User: What does the starting design look like, and how does it sit on its target, a thioredoxin domain-containing protein from Weeksellaceae?

Target: MKKVFIATLAFMALSTYSVSAQTSEINQRIKNERGVLLIGQQNMEPFNKKPFKAWYDEEYTPYIVDQPSIKKLEKENISSYDITIFIGSWCPDSHREFPRFIKILQELKYPVDKVQIFALDRQKKSPHEDEKVYNVTHVPTFIIKKDGKEIGRITEAPETGFLEKDLLNIINKAKSSS

Starting binder: QLEIFRRLFETGEIDRRSTMYQYYRRYLELAASGGSAEDRAEAAWALRVLYEYYRQWLARKERRAQ

Folding the sequences together gives this model.
């Protein structure tokens, strides 16, 4: 039964498995009996696909961006800031705040592909321990940096009740400290 | 006109941690602060968004009742 055709299929299967085993260092996933979660560095692609698209869109679509805050933020050179986001794809607070924050950035015309995103497991760990580098112990965490220096962060939920206002306060505080 | 929101939050039908409640509180604070054009404009924005979230909530409630 083992002929050239089987060897060809095995070679193709090995090539397929090799590609799968060479999973990118970005957009990694863990699958277990509790479901699928994202781990490590991410771009935006996973949030356009099952199973993460559902909770992402459920919050993104109805969110009304705070226009008074946007008008003030538009006067800031927001593209000059670097943004790092830590999320848990299992975390209800991340489900709520992460899509909102992305919508806010898009409204500001901030290049979302510039945003650094790290997904943590249920123990709030990542494969390369990025959470230790940034001293992150809760998700979501939104870290704002200018010229390589962190100027502030939003942890779990906005203190003002509005992500836009928290972001504006962080920028304003950094400017007055200069 | 704001009586409906006050009742919804007091009865717990709408969670006080919701975005709707945050805009309700923001409107009340701006209305109490008085009179700058910026405060009046922001108060008007907050009230409009409060009603938009209320319309969304009503639409969901009506779908469940059917």
């Amino acid at each position: 039964m083992k002929k050239v055709f089987i060897a060809t299929l095995a070679f193709m299967a090995l090539s397929t498995y090799s590609v799968s085993a060479q999973t990118s260092e970005i957009n990694q996933r863990i699958k277990n009996e509790r479901g699928v979660l994202l781990i490590g560095q991410q771009n935006m692609e996973p949030f356009n696909k099952k199973p993460f698209k559902a909770w992402y869109d459920e919050e993104y679509t109805p969110y009304i961006v705070d226009q008074p805050s946007i008008k003030k933020l538009e006067k800031e050179n927001i593209s000059s800031y670097d943004i790092t986001i830590f999320i848990g794809s299992w975390c209800p607070d991340s489900h709520r705040e992460f899509p909102r924050f992305i919508k806010i950035l898009q409204e500001l015309k901030y290049p979302v592909d510039k945003v650094q995103i790290f997904a943590l497991d249920r123990q709030k760990k990542s494969p390369h321990e990025d959470e230790k580098v940034y001293n992150v112990t809760h998700v979501p965490t939104f870290i704002i940096k200018k010229d390589g220096k962190e100027i502030g962060r939003i942890t779990e939920a906005p203190e003002t009740g509005f992500l836009e206002k928290d972001l504006l306060n962080i920028i304003n505080k950094a400017k007055s400290s200069s | 006109q704001l009586e409906i929101f006050r009742r919804l939050f007091e009865t717990g039908e709408i969670d006080r941690r919701s975005t709707m409640y945050q805009y309700y509180r923001r409107y009340l604070e701006l209305a109490a602060s008085g009179g700058s054009a910026e405060d009046r404009a922001e108060a008007a924005w907050a009230l409009r968004v409060l009603y938009e979230y209320y319309r969304q909530w009503l639409a969901r409630k009506e779908r469940r009742a059917q």

Reply: The binder is a 66-residue minibinder that docks through its second and third helices. Helix 2 faces the target's G161 and F162, with binder Y23 and R26 reaching target D66. Helix 3 lies along the target's I64 to P68, using binder E42, W45, V49, E52 and Y53. Every structure and outcome here comes from computation, with nothing measured in a lab.

User: What does Q22N do?

Reply: The mutant is more likely to bind, by the model, and becomes the parent. Q22, in helix 2, rests against target G161 and F162. Asparagine keeps the F162 contact and hydrogen-bonds to the G161 backbone. A shorter side chain may fit more easily against this loop.

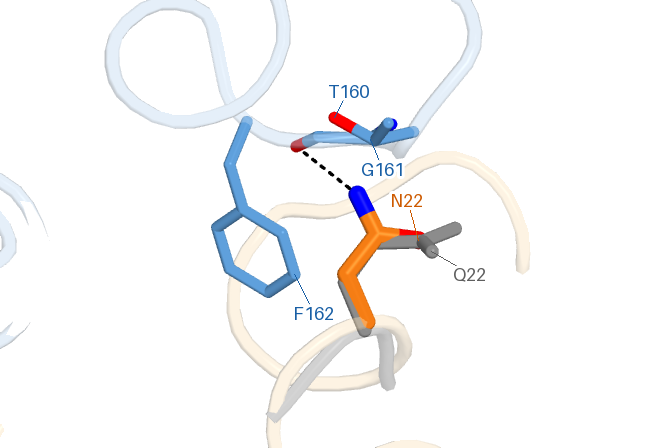
Q22N beside target T160, G161 and F162, with the old side chain gray, the new one orange and target residues blue. Each close-up shows one of several predicted models, with close polar atoms joined by dashes; a bond that most other predictions lack is treated as absent in the text.

User: And T19M, a turn earlier in that helix?

Reply: The calculation favors it, so it is carried forward. Threonine hydrogen-bonds to target R100, whereas methionine lies against target Y63, R100 and F162. Its long, flexible, nonpolar side chain probably gains more from reaching those aromatic rings than it loses with the bond.

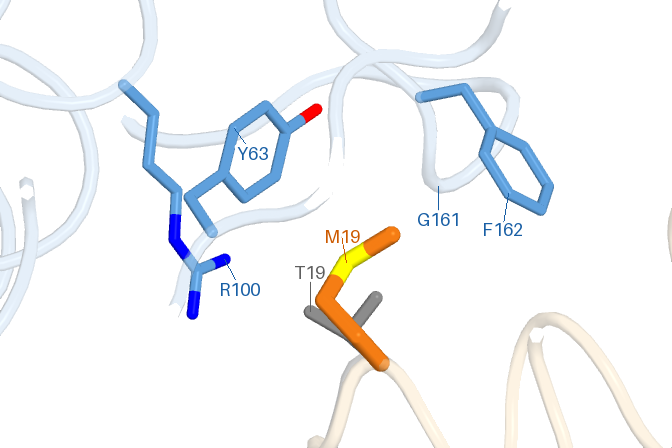
T19M with target Y63, R100, G161 and F162.

User: What about E42M+V49I+Q56I, all in helix 3?

Reply: This mutant ranks far lower, and the parent stays. The new side chains still touch target P68, I64 and P62, respectively. But E42's salt bridge to target K165 goes, as does Q56's hydrogen bond to the P62 backbone. Elsewhere, binder W45 loses its I64 contact and its bond to D66, and binder E38 its salt bridge to target K72. Lost polar contacts may be the cost, though no single change can be blamed.

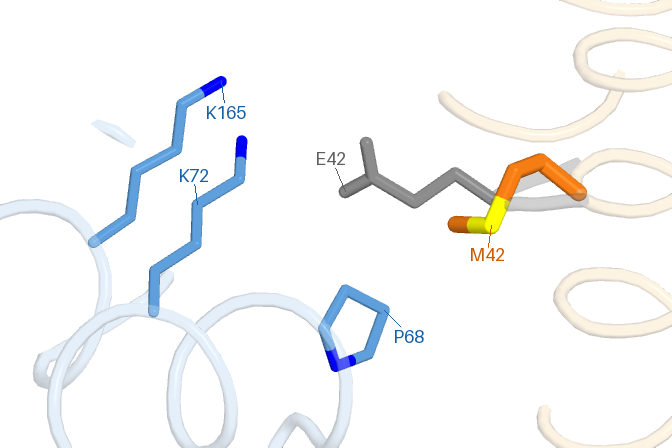
E42M with target P68, K72 and K165.

User: How does I14V+W45Y+L50V fare?

Reply: It ranks higher and becomes the parent. W45 spans target I64, D66, Q67 and P68, hydrogen-bonding to D66. Tyrosine stays against Q67 and P68 and bonds instead to the backbone of V65 and Q67. Binder Y23 also settles against D66, while the E38 salt bridge disappears. Positions 14, in a loop, and 50, in helix 3, make no lasting target contact before or after. That makes Y45 the likeliest contributor, but its effect isn't isolated.

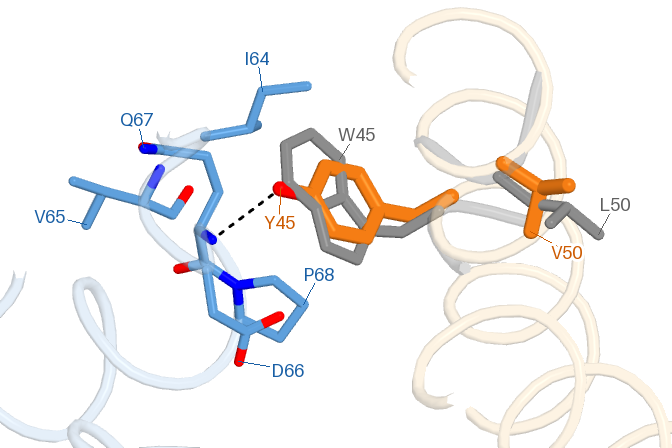
W45Y and L50V, with target I64 through P68.

User: What happens with E42W?

Reply: The calculation strongly disfavors it, and it is dropped. In this parent, E42 lies against target P68, no longer bridging to K165. The mutant cannot be placed reliably, so its contacts are unknown. Tryptophan may be too bulky here, or the negative charge may still matter.

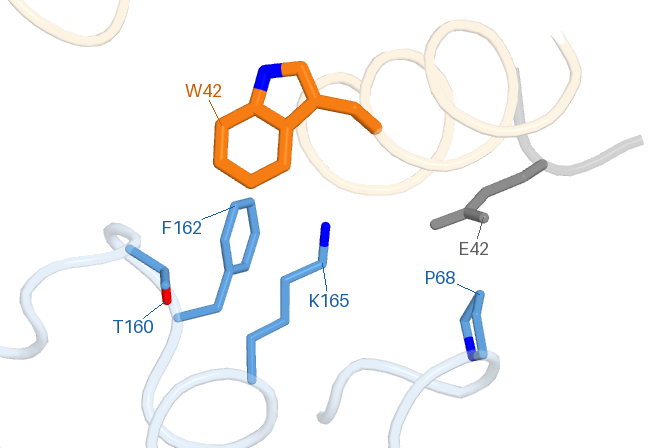
E42W laid onto the parent's pose, with target P68, T160, F162 and K165.

User: Back in helix 2, what does N22L do?

Reply: The ranking is essentially unchanged, so N22 stays. Leucine gives up the backbone hydrogen bond but touches both target G161 and F162, and binder M19 picks up contact with target R100. The bond therefore seems replaceable. Asparagine and leucine are similar in shape and shorter than glutamine, suggesting that fit matters more than polarity.

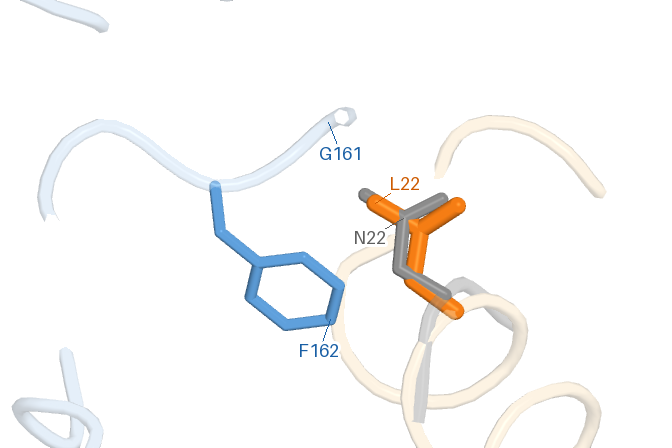
N22L with target G161 and F162.

User: And R26E?

Reply: By the model, this mutant is much less likely to bind, and the parent is kept. R26, in helix 2, forms a salt bridge with target D66 and leans on F162, although it sits near the positive K165. The mutant's placement is too uncertain to read. Glutamate might suit K165, but it would face D66 with a like charge, plausibly turning attraction into repulsion.

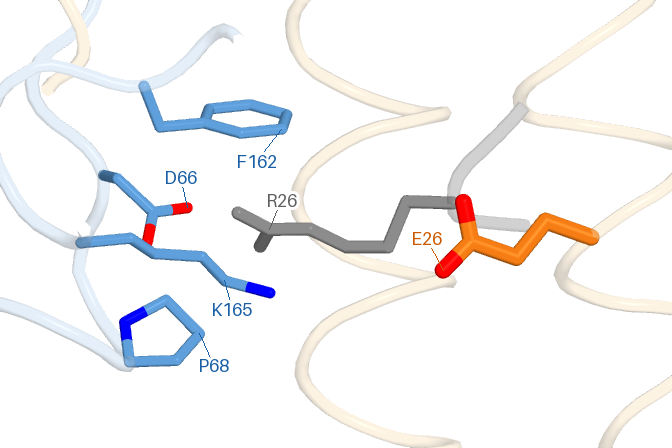
R26E laid onto the parent's pose, with target D66, P68, F162 and K165.

User: What about R26Q+V49S+Q56N?

Reply: It falls far below the parent and is set aside. No dependable pose emerges. Glutamine cannot make R26's salt bridge, serine offers target I64 less nonpolar surface than V49, and asparagine may fall short of the P62 backbone that Q56 reaches. Any of these could contribute.

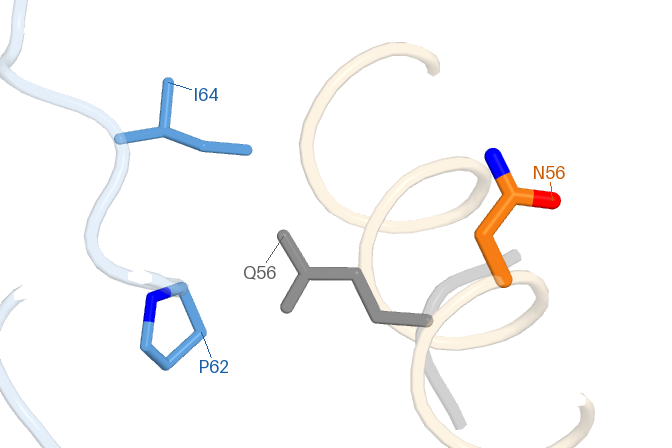
Q56N laid onto the parent's pose, with target P62 and I64.

User: How does Y23L do?

Reply: It is heavily disfavored by the calculation, so Y23 remains. From helix 2, the tyrosine touches target D66 and F162 and hydrogen-bonds to D66. Leucine keeps only the F162 contact, and binder R17 ends up near the like-charged target R96. Nonpolar bulk alone seems insufficient where tyrosine supplies both a ring and a hydroxyl.

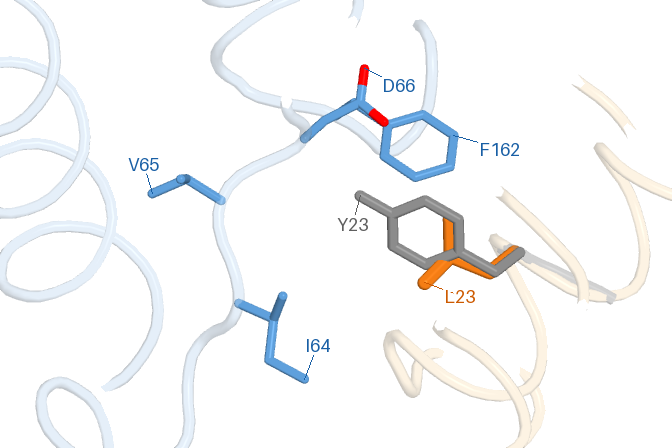
Y23L with target I64, V65, D66 and F162.

User: And E42I+E52I+Q56H?

Reply: The mutant ranks lower and is not kept. The isoleucines touch target P68 and I64, just as the glutamates do, while histidine loses Q56's contact and hydrogen bond with target P62. That loss could explain the drop, but so could removing the negative charges.

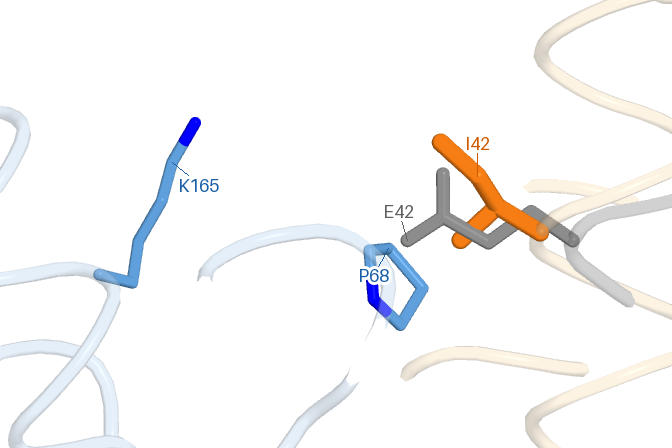
E42I with target P68 and K165.

User: What comes of Y23K+E42W+E52S?

Reply: Binding becomes far less likely, by the model, and the parent stands. The predicted arrangement is too doubtful to give contacts. E42W is strongly disfavored even alone, so this says little about replacing Y23's ring beside target D66 and F162, or shortening E52 beside I64.

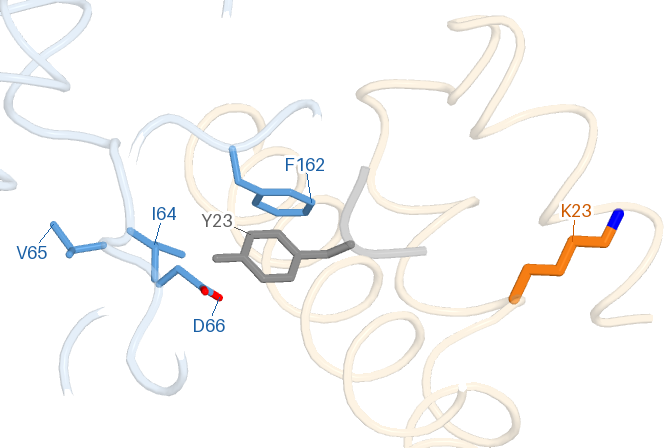
Y23K laid onto the parent's pose, with target I64, V65, D66 and F162.

User: What does Y53H do?

Reply: It ranks much lower, so the tyrosine stays. Y53, in helix 3, lies against target I64 and hydrogen-bonds to its backbone. Histidine keeps the contact without the bond, and binder Q56 loses its packing against target P62. Binder M19 and E38 regain contacts with target R100 and K72, which evidently don't compensate. Tyrosine's reach to the backbone appears important.

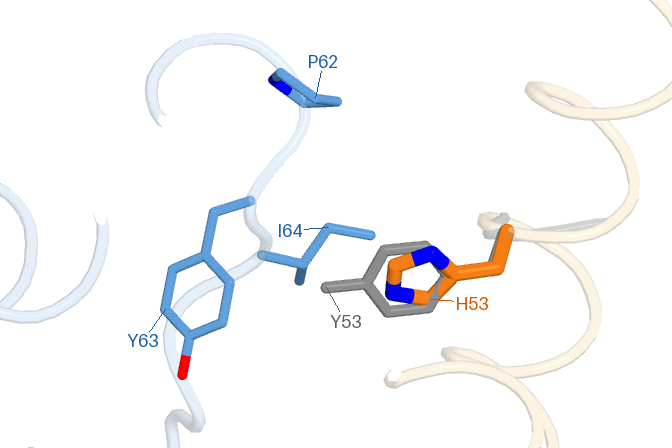
Y53H with target P62, Y63 and I64.

User: And its neighbor, with E52A?

Reply: The calculation shows no clear preference, and the parent keeps E52. Glutamate rests on target I64, while alanine only grazes it. Both that contact and the charge seem to contribute little.

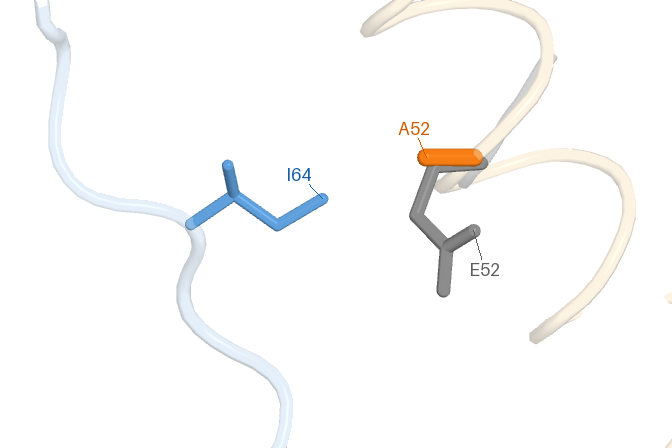
E52A with target I64.

User: How about R26K+Y53L+Q56M?

Reply: This combination is strongly disfavored and is not carried forward. Lysine preserves the salt bridge to target D66 and the F162 contact. Leucine touches I64 without bonding to its backbone, and methionine loses hold of P62. Binder Y23 also shifts its hydrogen bonding to the backbone of target I64 and D66. The lost bond at position 53 echoes Y53H, but the changes can't be separated.

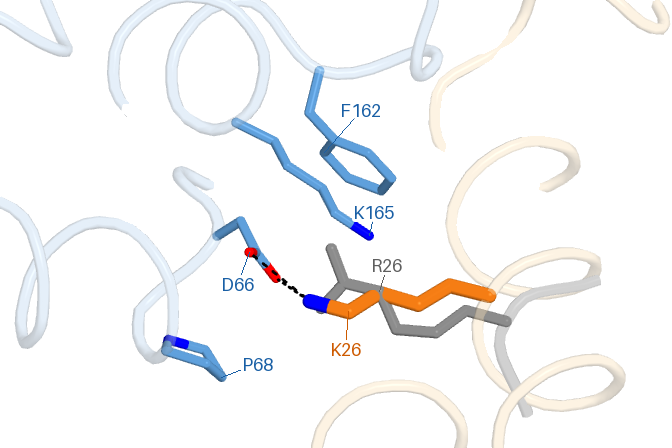
R26K with target D66, P68, F162 and K165.

User: And M19S+Y23G+Y53F?

Reply: It ranks far beneath the parent, which is retained. The model finds no trustworthy placement. Serine would lack M19's reach to target Y63 and F162, glycine removes the side chain serving D66 and may weaken helix 2, and phenylalanine lacks the hydroxyl for the I64 backbone. Their separate costs are unknown.

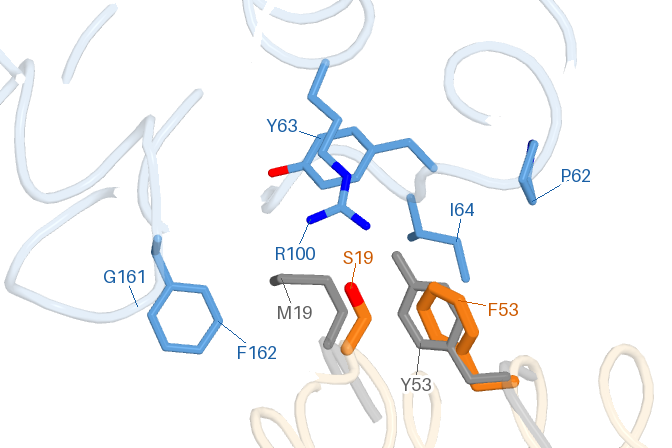
M19S and Y53F laid onto the parent's pose, with target P62, Y63, I64, R100, G161 and F162.

User: Which design comes out best overall?

Reply: The one carrying I14V+T19M+Q22N+W45Y+L50V. By the model, it is far more likely to bind than the start, and its interface is confidently predicted.

Final binder: QLEIFRRLFETGEVDRRSMMYNYYRRYLELAASGGSAEDRAEAAYALRVVYEYYRQWLARKERRAQ

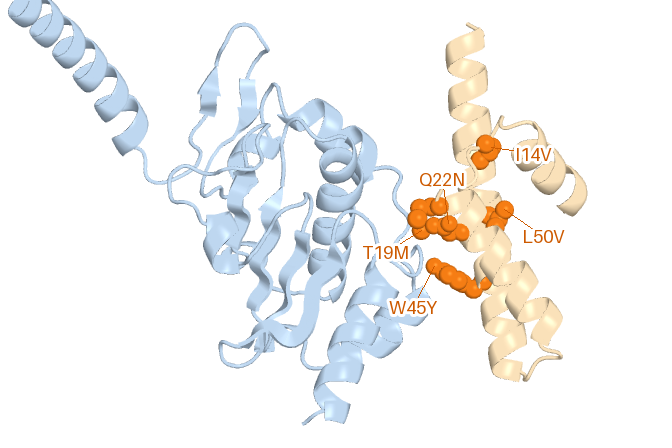
The final complex, with the target pale blue, the binder pale orange and side chains that differ from the start as orange spheres.

User: So what does this target want from a binder?

Reply: The predictions favor hydrogen bonds to the exposed backbone from target P62 to Q67, combined with nonpolar cover for I64, P68 and F162. On binder helix 3, that means tyrosine at 53 and probably at 45. V49 and Q56 seem worth keeping, though they are only changed in combinations, while position 52 tolerates alanine.

On helix 2, the predictions favor Y23 and a positive residue at 26, both engaging target D66 and F162. Position 19 suits methionine, reaching target Y63 and F162, and position 22 a compact asparagine or leucine beside G161.

They argue against a negative charge at 26, tryptophan at 42, and replacing Y23 or Y53 with side chains that keep some packing but lose the hydrogen bond.